The target is a PWI domain-containing protein from Enterobacteriaceae.

Target sequence: MKQTSAEEFIEIWNRQKKKEGDAIQQAAPSMIPNILGKAVVTLISQNQQLTTESLINYLEDQLQRTQGNLLESWNQTALQFLKDSASPK

Starting binder sequence: SPELEELLRRIREWVDSSNLSPHLKDLFYELIDYVAFAGAHAGTPEGREKAIEAMTHLIDLLEYVADSSPENRAAAEEHARKLQALKDALN

The two are predicted to dock like this:
Amino acid sequence: MKQTSAEEFIEIWNRQKKKEGDAIQQAAPSMIPNILGKAVVTLISQNQQLTTESLINYLEDQLQRTQGNLLESWNQTALQFLKDSASPK
Amino acid sequence: SPELEELLRRIREWVDSSNLSPHLKDLFYELIDYVAFAGAHAGTPEGREKAIEAMTHLIDLLEYVADSSPENRAAAEEHARKLQALKDALN
Repeated sequence: MKQTSAEEFIEIWNRQKKKEGDAIQQAAPSMIPNILGKAVVTLISQNQQLTTESLINYLEDQLQRTQGNLLESWNQTALQFLKDSASPK
Repeated sequence: SPELEELLRRIREWVDSSNLSPHLKDLFYELIDYVAFAGAHAGTPEGREKAIEAMTHLIDLLEYVADSSPENRAAAEEHARKLQALKDALN
């Protein structure tokens, strides 16, 4: 009885955690404009040049600052999008 | 916890009526369910740990919205503040 209850909790927990992970992943492409938009506004407000390199540097810093936060994956997705867009085919 | 259940209900109502994107709404709904499930099991040490984790994720999302959406800032900040207080009470 107690063992079955504990096994049910762990199974349900793992299912819920997977659902959260899936939802975070599904939202990530739609968040790219918001992430990059904030990056652009930040660089401009700091009087920094707006270039692919400065955006990458900003996002790498943001990725480090959001380590362990659920936003880490969205920052990583935006960073990868930018790197993919800047790379030779 | 009746306080957590009421707060989650208010957050869901706010998300329902908001202009947040569909994917962001879906993420909120999943996190709300995650917190509700973990909160119902917070009477054990493992359940408490999971509840704190779930609440942290929802707080992080609320703070992101407050930072990135001026029209949602006040509501998102208030919800995050209330949820943080309940999370602190678990420690």

All structures and binding effects described here are computed predictions, not experimental measurements.

## Trial 1

For L to M at binder position 31, the predicted outcome is essentially unchanged affinity. L31, in helix 2, rests against target E20. Methionine keeps that contact and reaches target I24, while binder D60 stops packing against target N69. The starting sequence remains the working design.

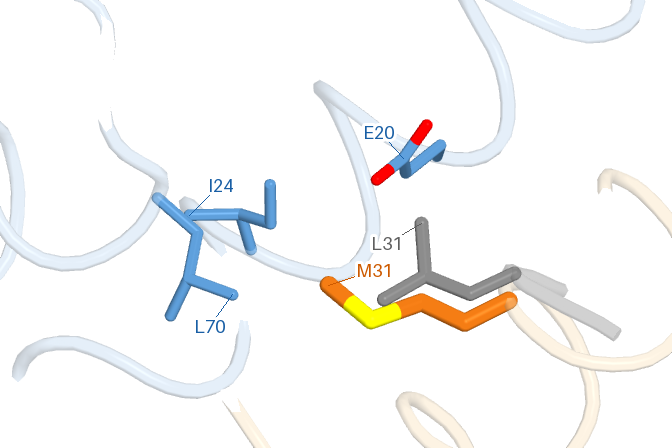
L to M at position 31, with the old side chain in gray, the new one in orange, and target E20, I24 and L70 in blue. Here and below, any dashes link polar atoms that lie close in one sampled model; the discussion ignores those that don't recur across predictions.

## Trial 2

The variant with L to N at position 27 and K to R at position 50 should bind less tightly than the working design. Binder L27 lies against target A23, I24 and W74, and binder K50 against target F9 and W13. The variant cannot be placed reliably on the target, so its contacts are unknown. Polar asparagine plausibly suits the nonpolar patch poorly, but neither edit is tested alone. Both are dropped.

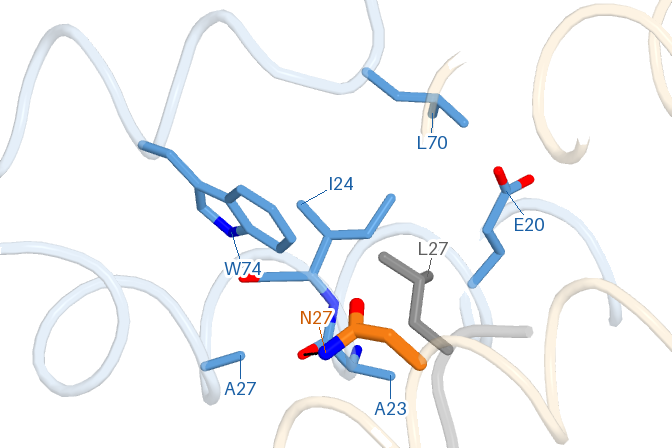
L to N at position 27, with target E20, A23, I24, A27, L70 and W74.

## Trial 3

Introducing L to D at position 31 and A to L at position 38 lowers the predicted affinity. The original helix 2 residues touch target E20 and W13, respectively, and the variant has no dependable bound structure. Aspartate may repel target E20, and leucine may crowd target W13. The working design stands.

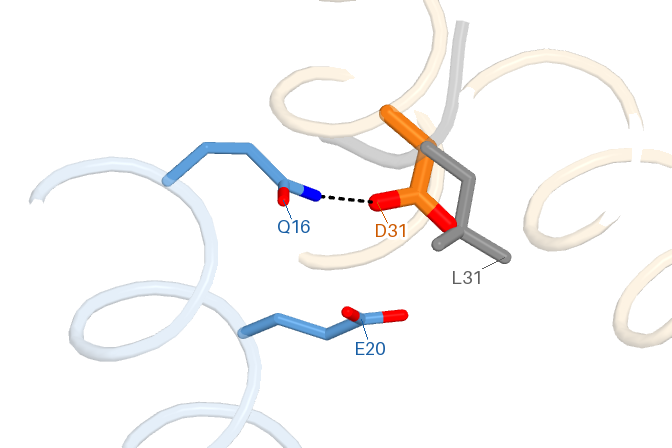
L to D at position 31, with target Q16 and E20.

## Trial 4

The binder with A to L at position 38 and L to M at position 61 should bind less avidly than the working design. Binder A38 meets target W13, while L61, in binder helix 3, meets target L70 and W74. The new arrangement is again uncertain. Both edits preserve nonpolar character, which suggests a problem of shape, and neither is kept.

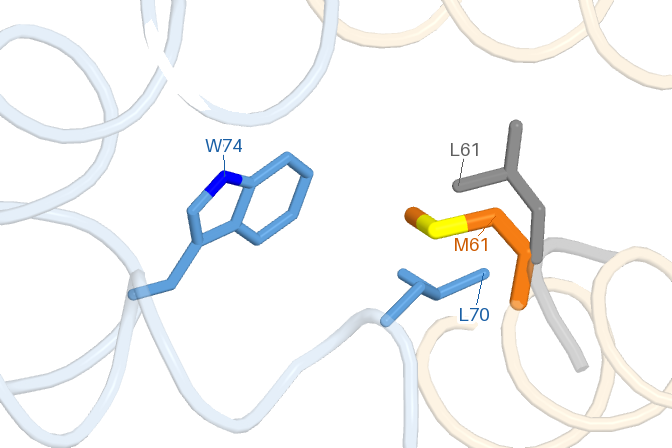
L to M at position 61, with target L70 and W74.

## Trial 5

Together, E to V at position 30 and Y to F at position 64 are predicted to make the binder bind far better. In helix 2, E30 only grazes target K19 and A23, whereas valine settles against target K19 and E20. In helix 3, phenylalanine keeps the tyrosine's contacts with target M31, L71 and W74 and adds I35. Binder D60 loses contact with target L70.

Valine may help by removing a negative charge near target E20, and phenylalanine by removing a hydroxyl from a nonpolar patch. Their contributions cannot be separated, and both enter the working design.

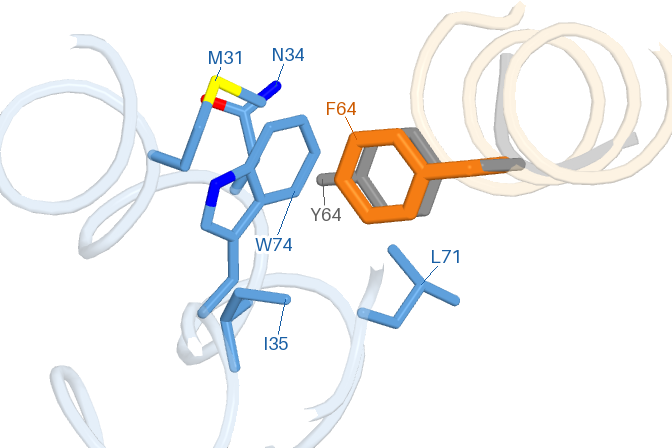
Y to F at position 64, with target M31, N34, I35, L71 and W74.

## Trial 6

Compared with the working design, the binder carrying H to D at position 23 and G to A at position 39 shows about the same computed affinity. Aspartate touches target Q26 and A27 just as histidine does, and position 39 makes no lasting target contact in either form. Neither edit is retained.

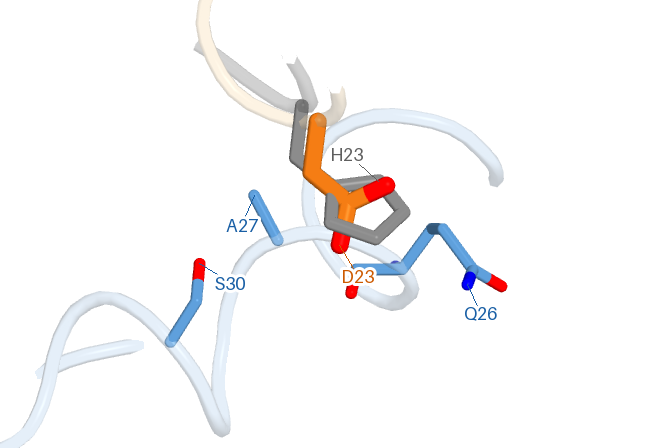
H to D at position 23, with target Q26, A27 and S30.

## Trial 7

For L to F at position 61, the predicted outcome is a loss of affinity. Phenylalanine still meets target L70 and W74, but binder K50 loses target F9. The larger ring may shift helix 3 rather than fill spare room. Leucine stays.

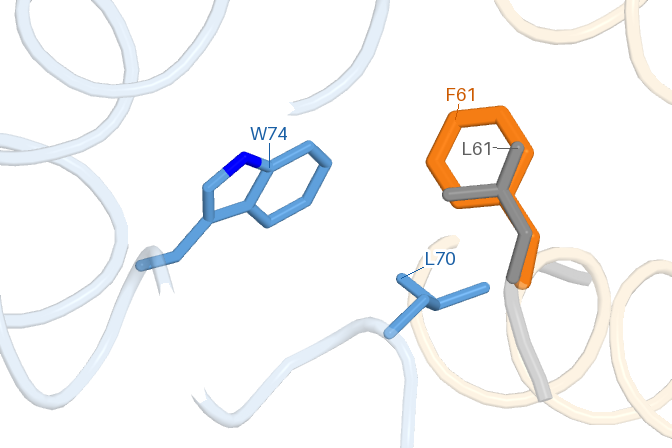
L to F at position 61, with target L70 and W74.

## Trial 8

The variant with D to H at position 33 and A to R at position 54 should bind less tightly than the working design. Position 33 gives up a marginal contact with target Q16. Where alanine just brushes target W13, arginine lies against it and forms a salt bridge with target E20. However, binder V30 loses target K19, and binder Y34 loses target W13 and K17. The salt bridge may come at the cost of neighboring packing. Both edits are set aside.

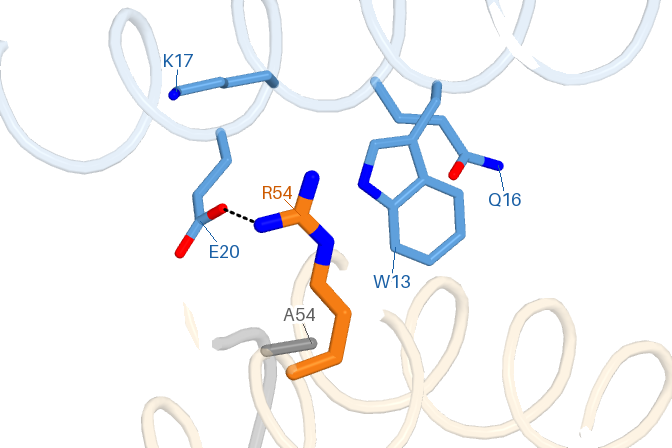
A to R at position 54, with target W13, Q16, K17 and E20.

## Trial 9

Introducing A to V at position 38 decreases the modelled affinity. Alanine sits against target W13, yet the larger valine hardly touches it. A branched side chain may prevent the helix from approaching the ring closely. The working design keeps alanine.

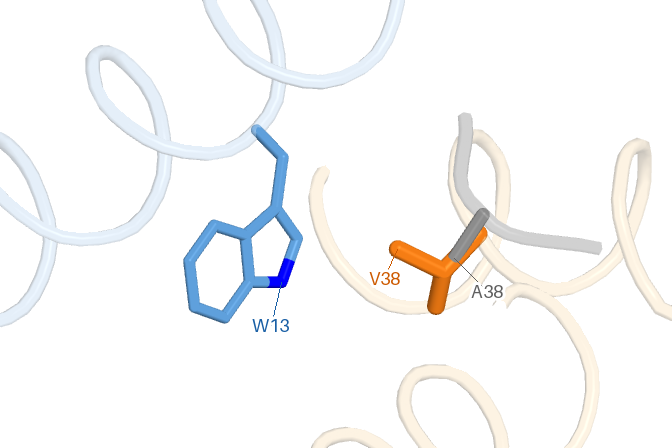
A to V at position 38, with target W13.

## Trial 10

The binder with A to L at position 38 alone should bind less avidly than the working design. Leucine retains target W13 and adds F9, so the contacts do not explain the loss. Since valine also fares worse, the site appears to prefer a small residue. The edit is dropped.

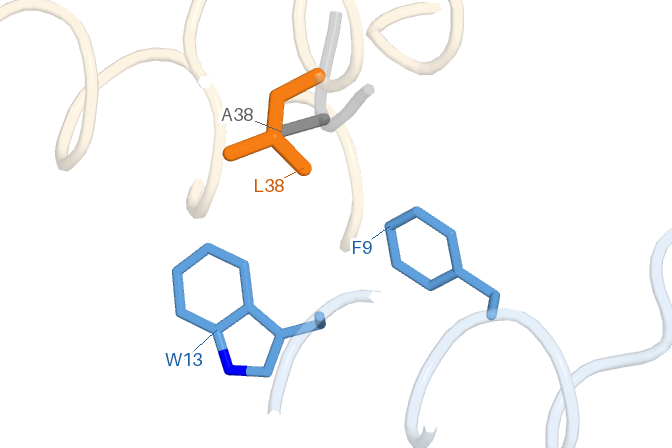
A to L at position 38, with target F9 and W13.

## Trial 11

Changing Y to M at position 34 is expected to make the binder bind far better. From helix 2, both side chains contact target W13, Q16, K17 and E20. Nearby, binder F37 gains target Q16 and binder A54 closes onto target W13, although binder H57 no longer packs against target E20. Slim, flexible methionine may let the helices fit together better than the rigid ring does. It joins the working design.

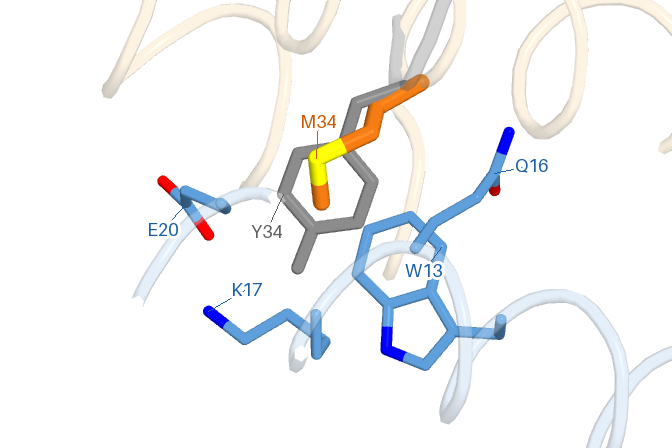
Y to M at position 34, with target W13, Q16, K17 and E20.

## Trial 12

Compared with the working design, the binder carrying M to I at position 34 and H to F at position 57 shows a predicted loss of affinity. Isoleucine keeps target W13, Q16 and E20 but misses K17. In helix 3, phenylalanine trades the histidine's hydrogen bond to target E20 for packing against target E20 and L70. Either the shorter reach or the missing polar partner could be responsible. Neither edit is kept.

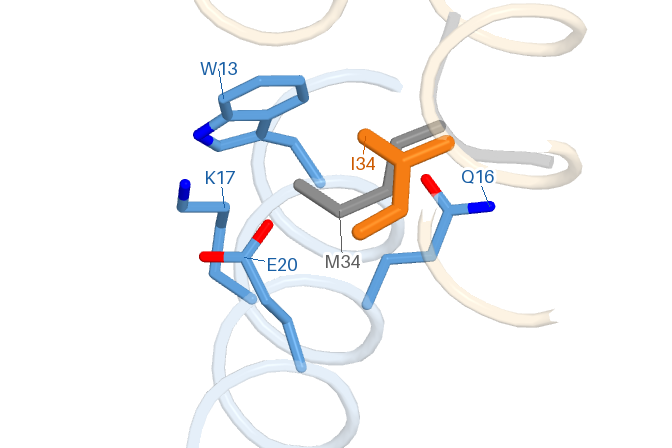
M to I at position 34, with target W13, Q16, K17 and E20.

## Trial 13

For S to D at position 21 and S to M at position 68, the predicted outcome is a gain of affinity. In a binder loop, S21 only skims target S30, whereas aspartate rests against target M31. In helix 3, methionine turns a glancing contact with target N34 into steady packing, while binder F64 loses target N34 and I35. The longer side chains may cover this edge of the interface better, though neither can be credited alone. Both are carried forward.

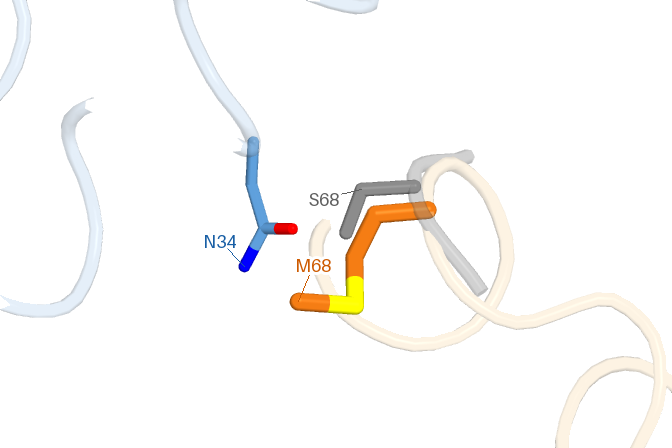
S to M at position 68, with target N34.

## Trial 14

The variant with D to F at position 21 and H to Y at position 23 should bind less tightly than the working design. Tyrosine preserves the contacts with target Q26 and A27, but phenylalanine exchanges packing against target M31 for faint contact with target M31 and N34. The ring may fit the loop poorly, although tyrosine could also contribute. The working design is unchanged.

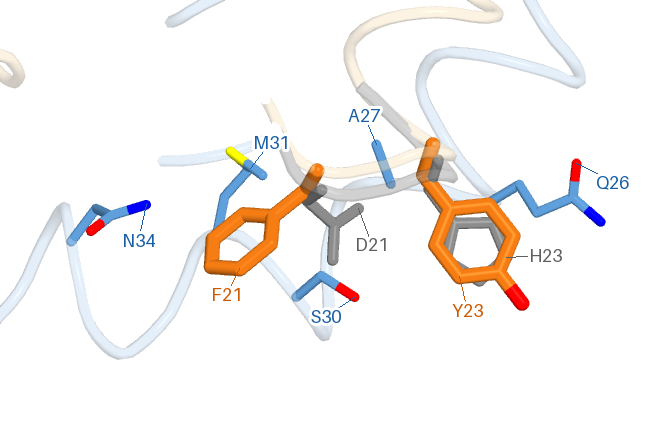
H to Y at position 23 and D to F at position 21, with target Q26, A27, S30, M31 and N34.

## Trial 15

Introducing Y to R at position 29 and F to I at position 37 leaves the predicted affinity about the same. Neither residue at position 29 engages the target consistently. Isoleucine keeps target F9, I12 and Q16 but loses W13, while binder H41 loses target T4 and binder E46 loses target F9. These contacts seem dispensable in this combination, but the edits are not adopted.

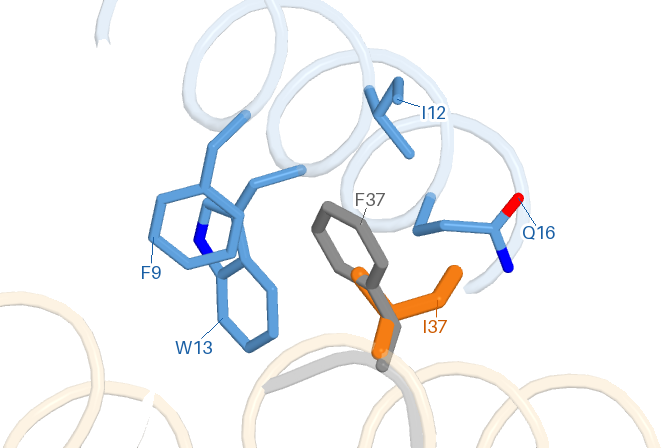
F to I at position 37, with target F9, I12, W13 and Q16.

## Trial 16

With L to F at position 61, now tried on the updated working design, the binder should bind less avidly. The ring keeps the leucine's partners, target L70 and W74, but binder D21 loses target M31 and binder H41 loses target T4. As in trial 7, distant losses suggest that extra bulk here disturbs how the whole binder sits. Leucine is retained.

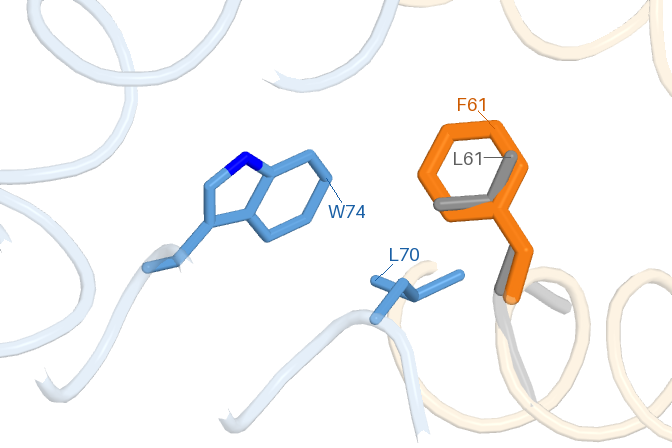
L to F at position 61, with target L70 and W74.

## Trial 17

Together, H to F at position 23 and D to E at position 60 are predicted to make little difference to binding. Position 23 still touches target Q26 and A27. Glutamate keeps the hydrogen bond to target N69, packs against target N69 and L70, and adds a hydrogen bond to the latter's backbone. The cost of ordering a longer charged side chain may offset these additions. Neither edit is kept.

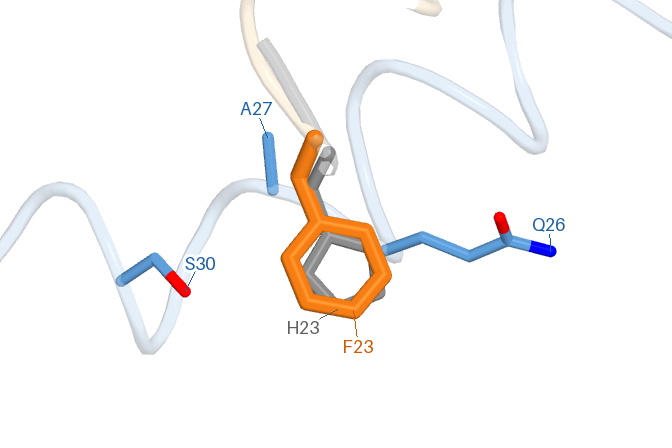
H to F at position 23, with target Q26, A27 and S30.

## The resulting design

The best design of the series is the working design from trial 13, predicted to bind far better than the start. It carries S to D at position 21, E to V at position 30, Y to M at position 34, Y to F at position 64 and S to M at position 68.

Final binder sequence: SPELEELLRRIREWVDSSNLDPHLKDLFYVLIDMVAFAGAHAGTPEGREKAIEAMTHLIDLLEFVADMSPENRAAAEEHARKLQALKDALN

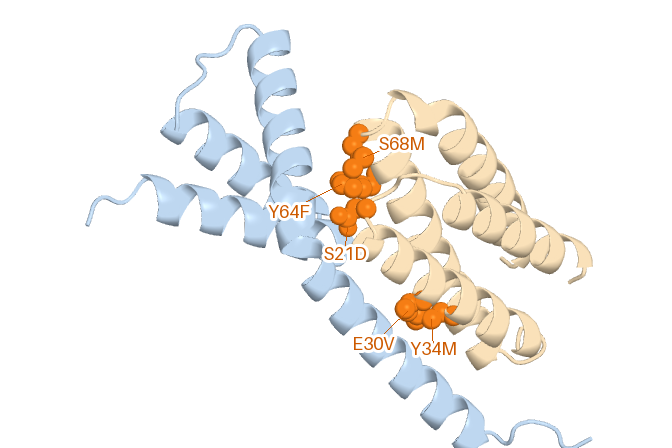
The final complex, with the target in pale blue, the binder in pale orange and side chains that differ from the start as orange spheres.

## What the target wants

The predictions favor closely fitted nonpolar side chains around the target's tryptophans. Around target W13, they favor flexible methionine at binder position 34 and small alanine at 38, and probably at 54, while 37 appears to accept phenylalanine or isoleucine. Around target W74, binder L24, L27, L61 and F64 supply the hydrophobic surface. Binder V30 and F64 are favored as a pair, as are D21 and M68.

Polar contacts complete the modelled interface: binder E53 and D67 form salt bridges with target K17 and K38, and binder H57 and D60 form hydrogen bonds with target E20 and N69, respectively. Binder position 23 seems tolerant of varied chemistry.

The predictions most clearly disfavor larger residues at binder position 38 and phenylalanine at 61. Paired edits also caution against a polar residue at 27, an acid at 31, arginine at 54 and phenylalanine at 21 or 57. Overall, they favor side chains that let their neighbors fit over those that merely add contacts.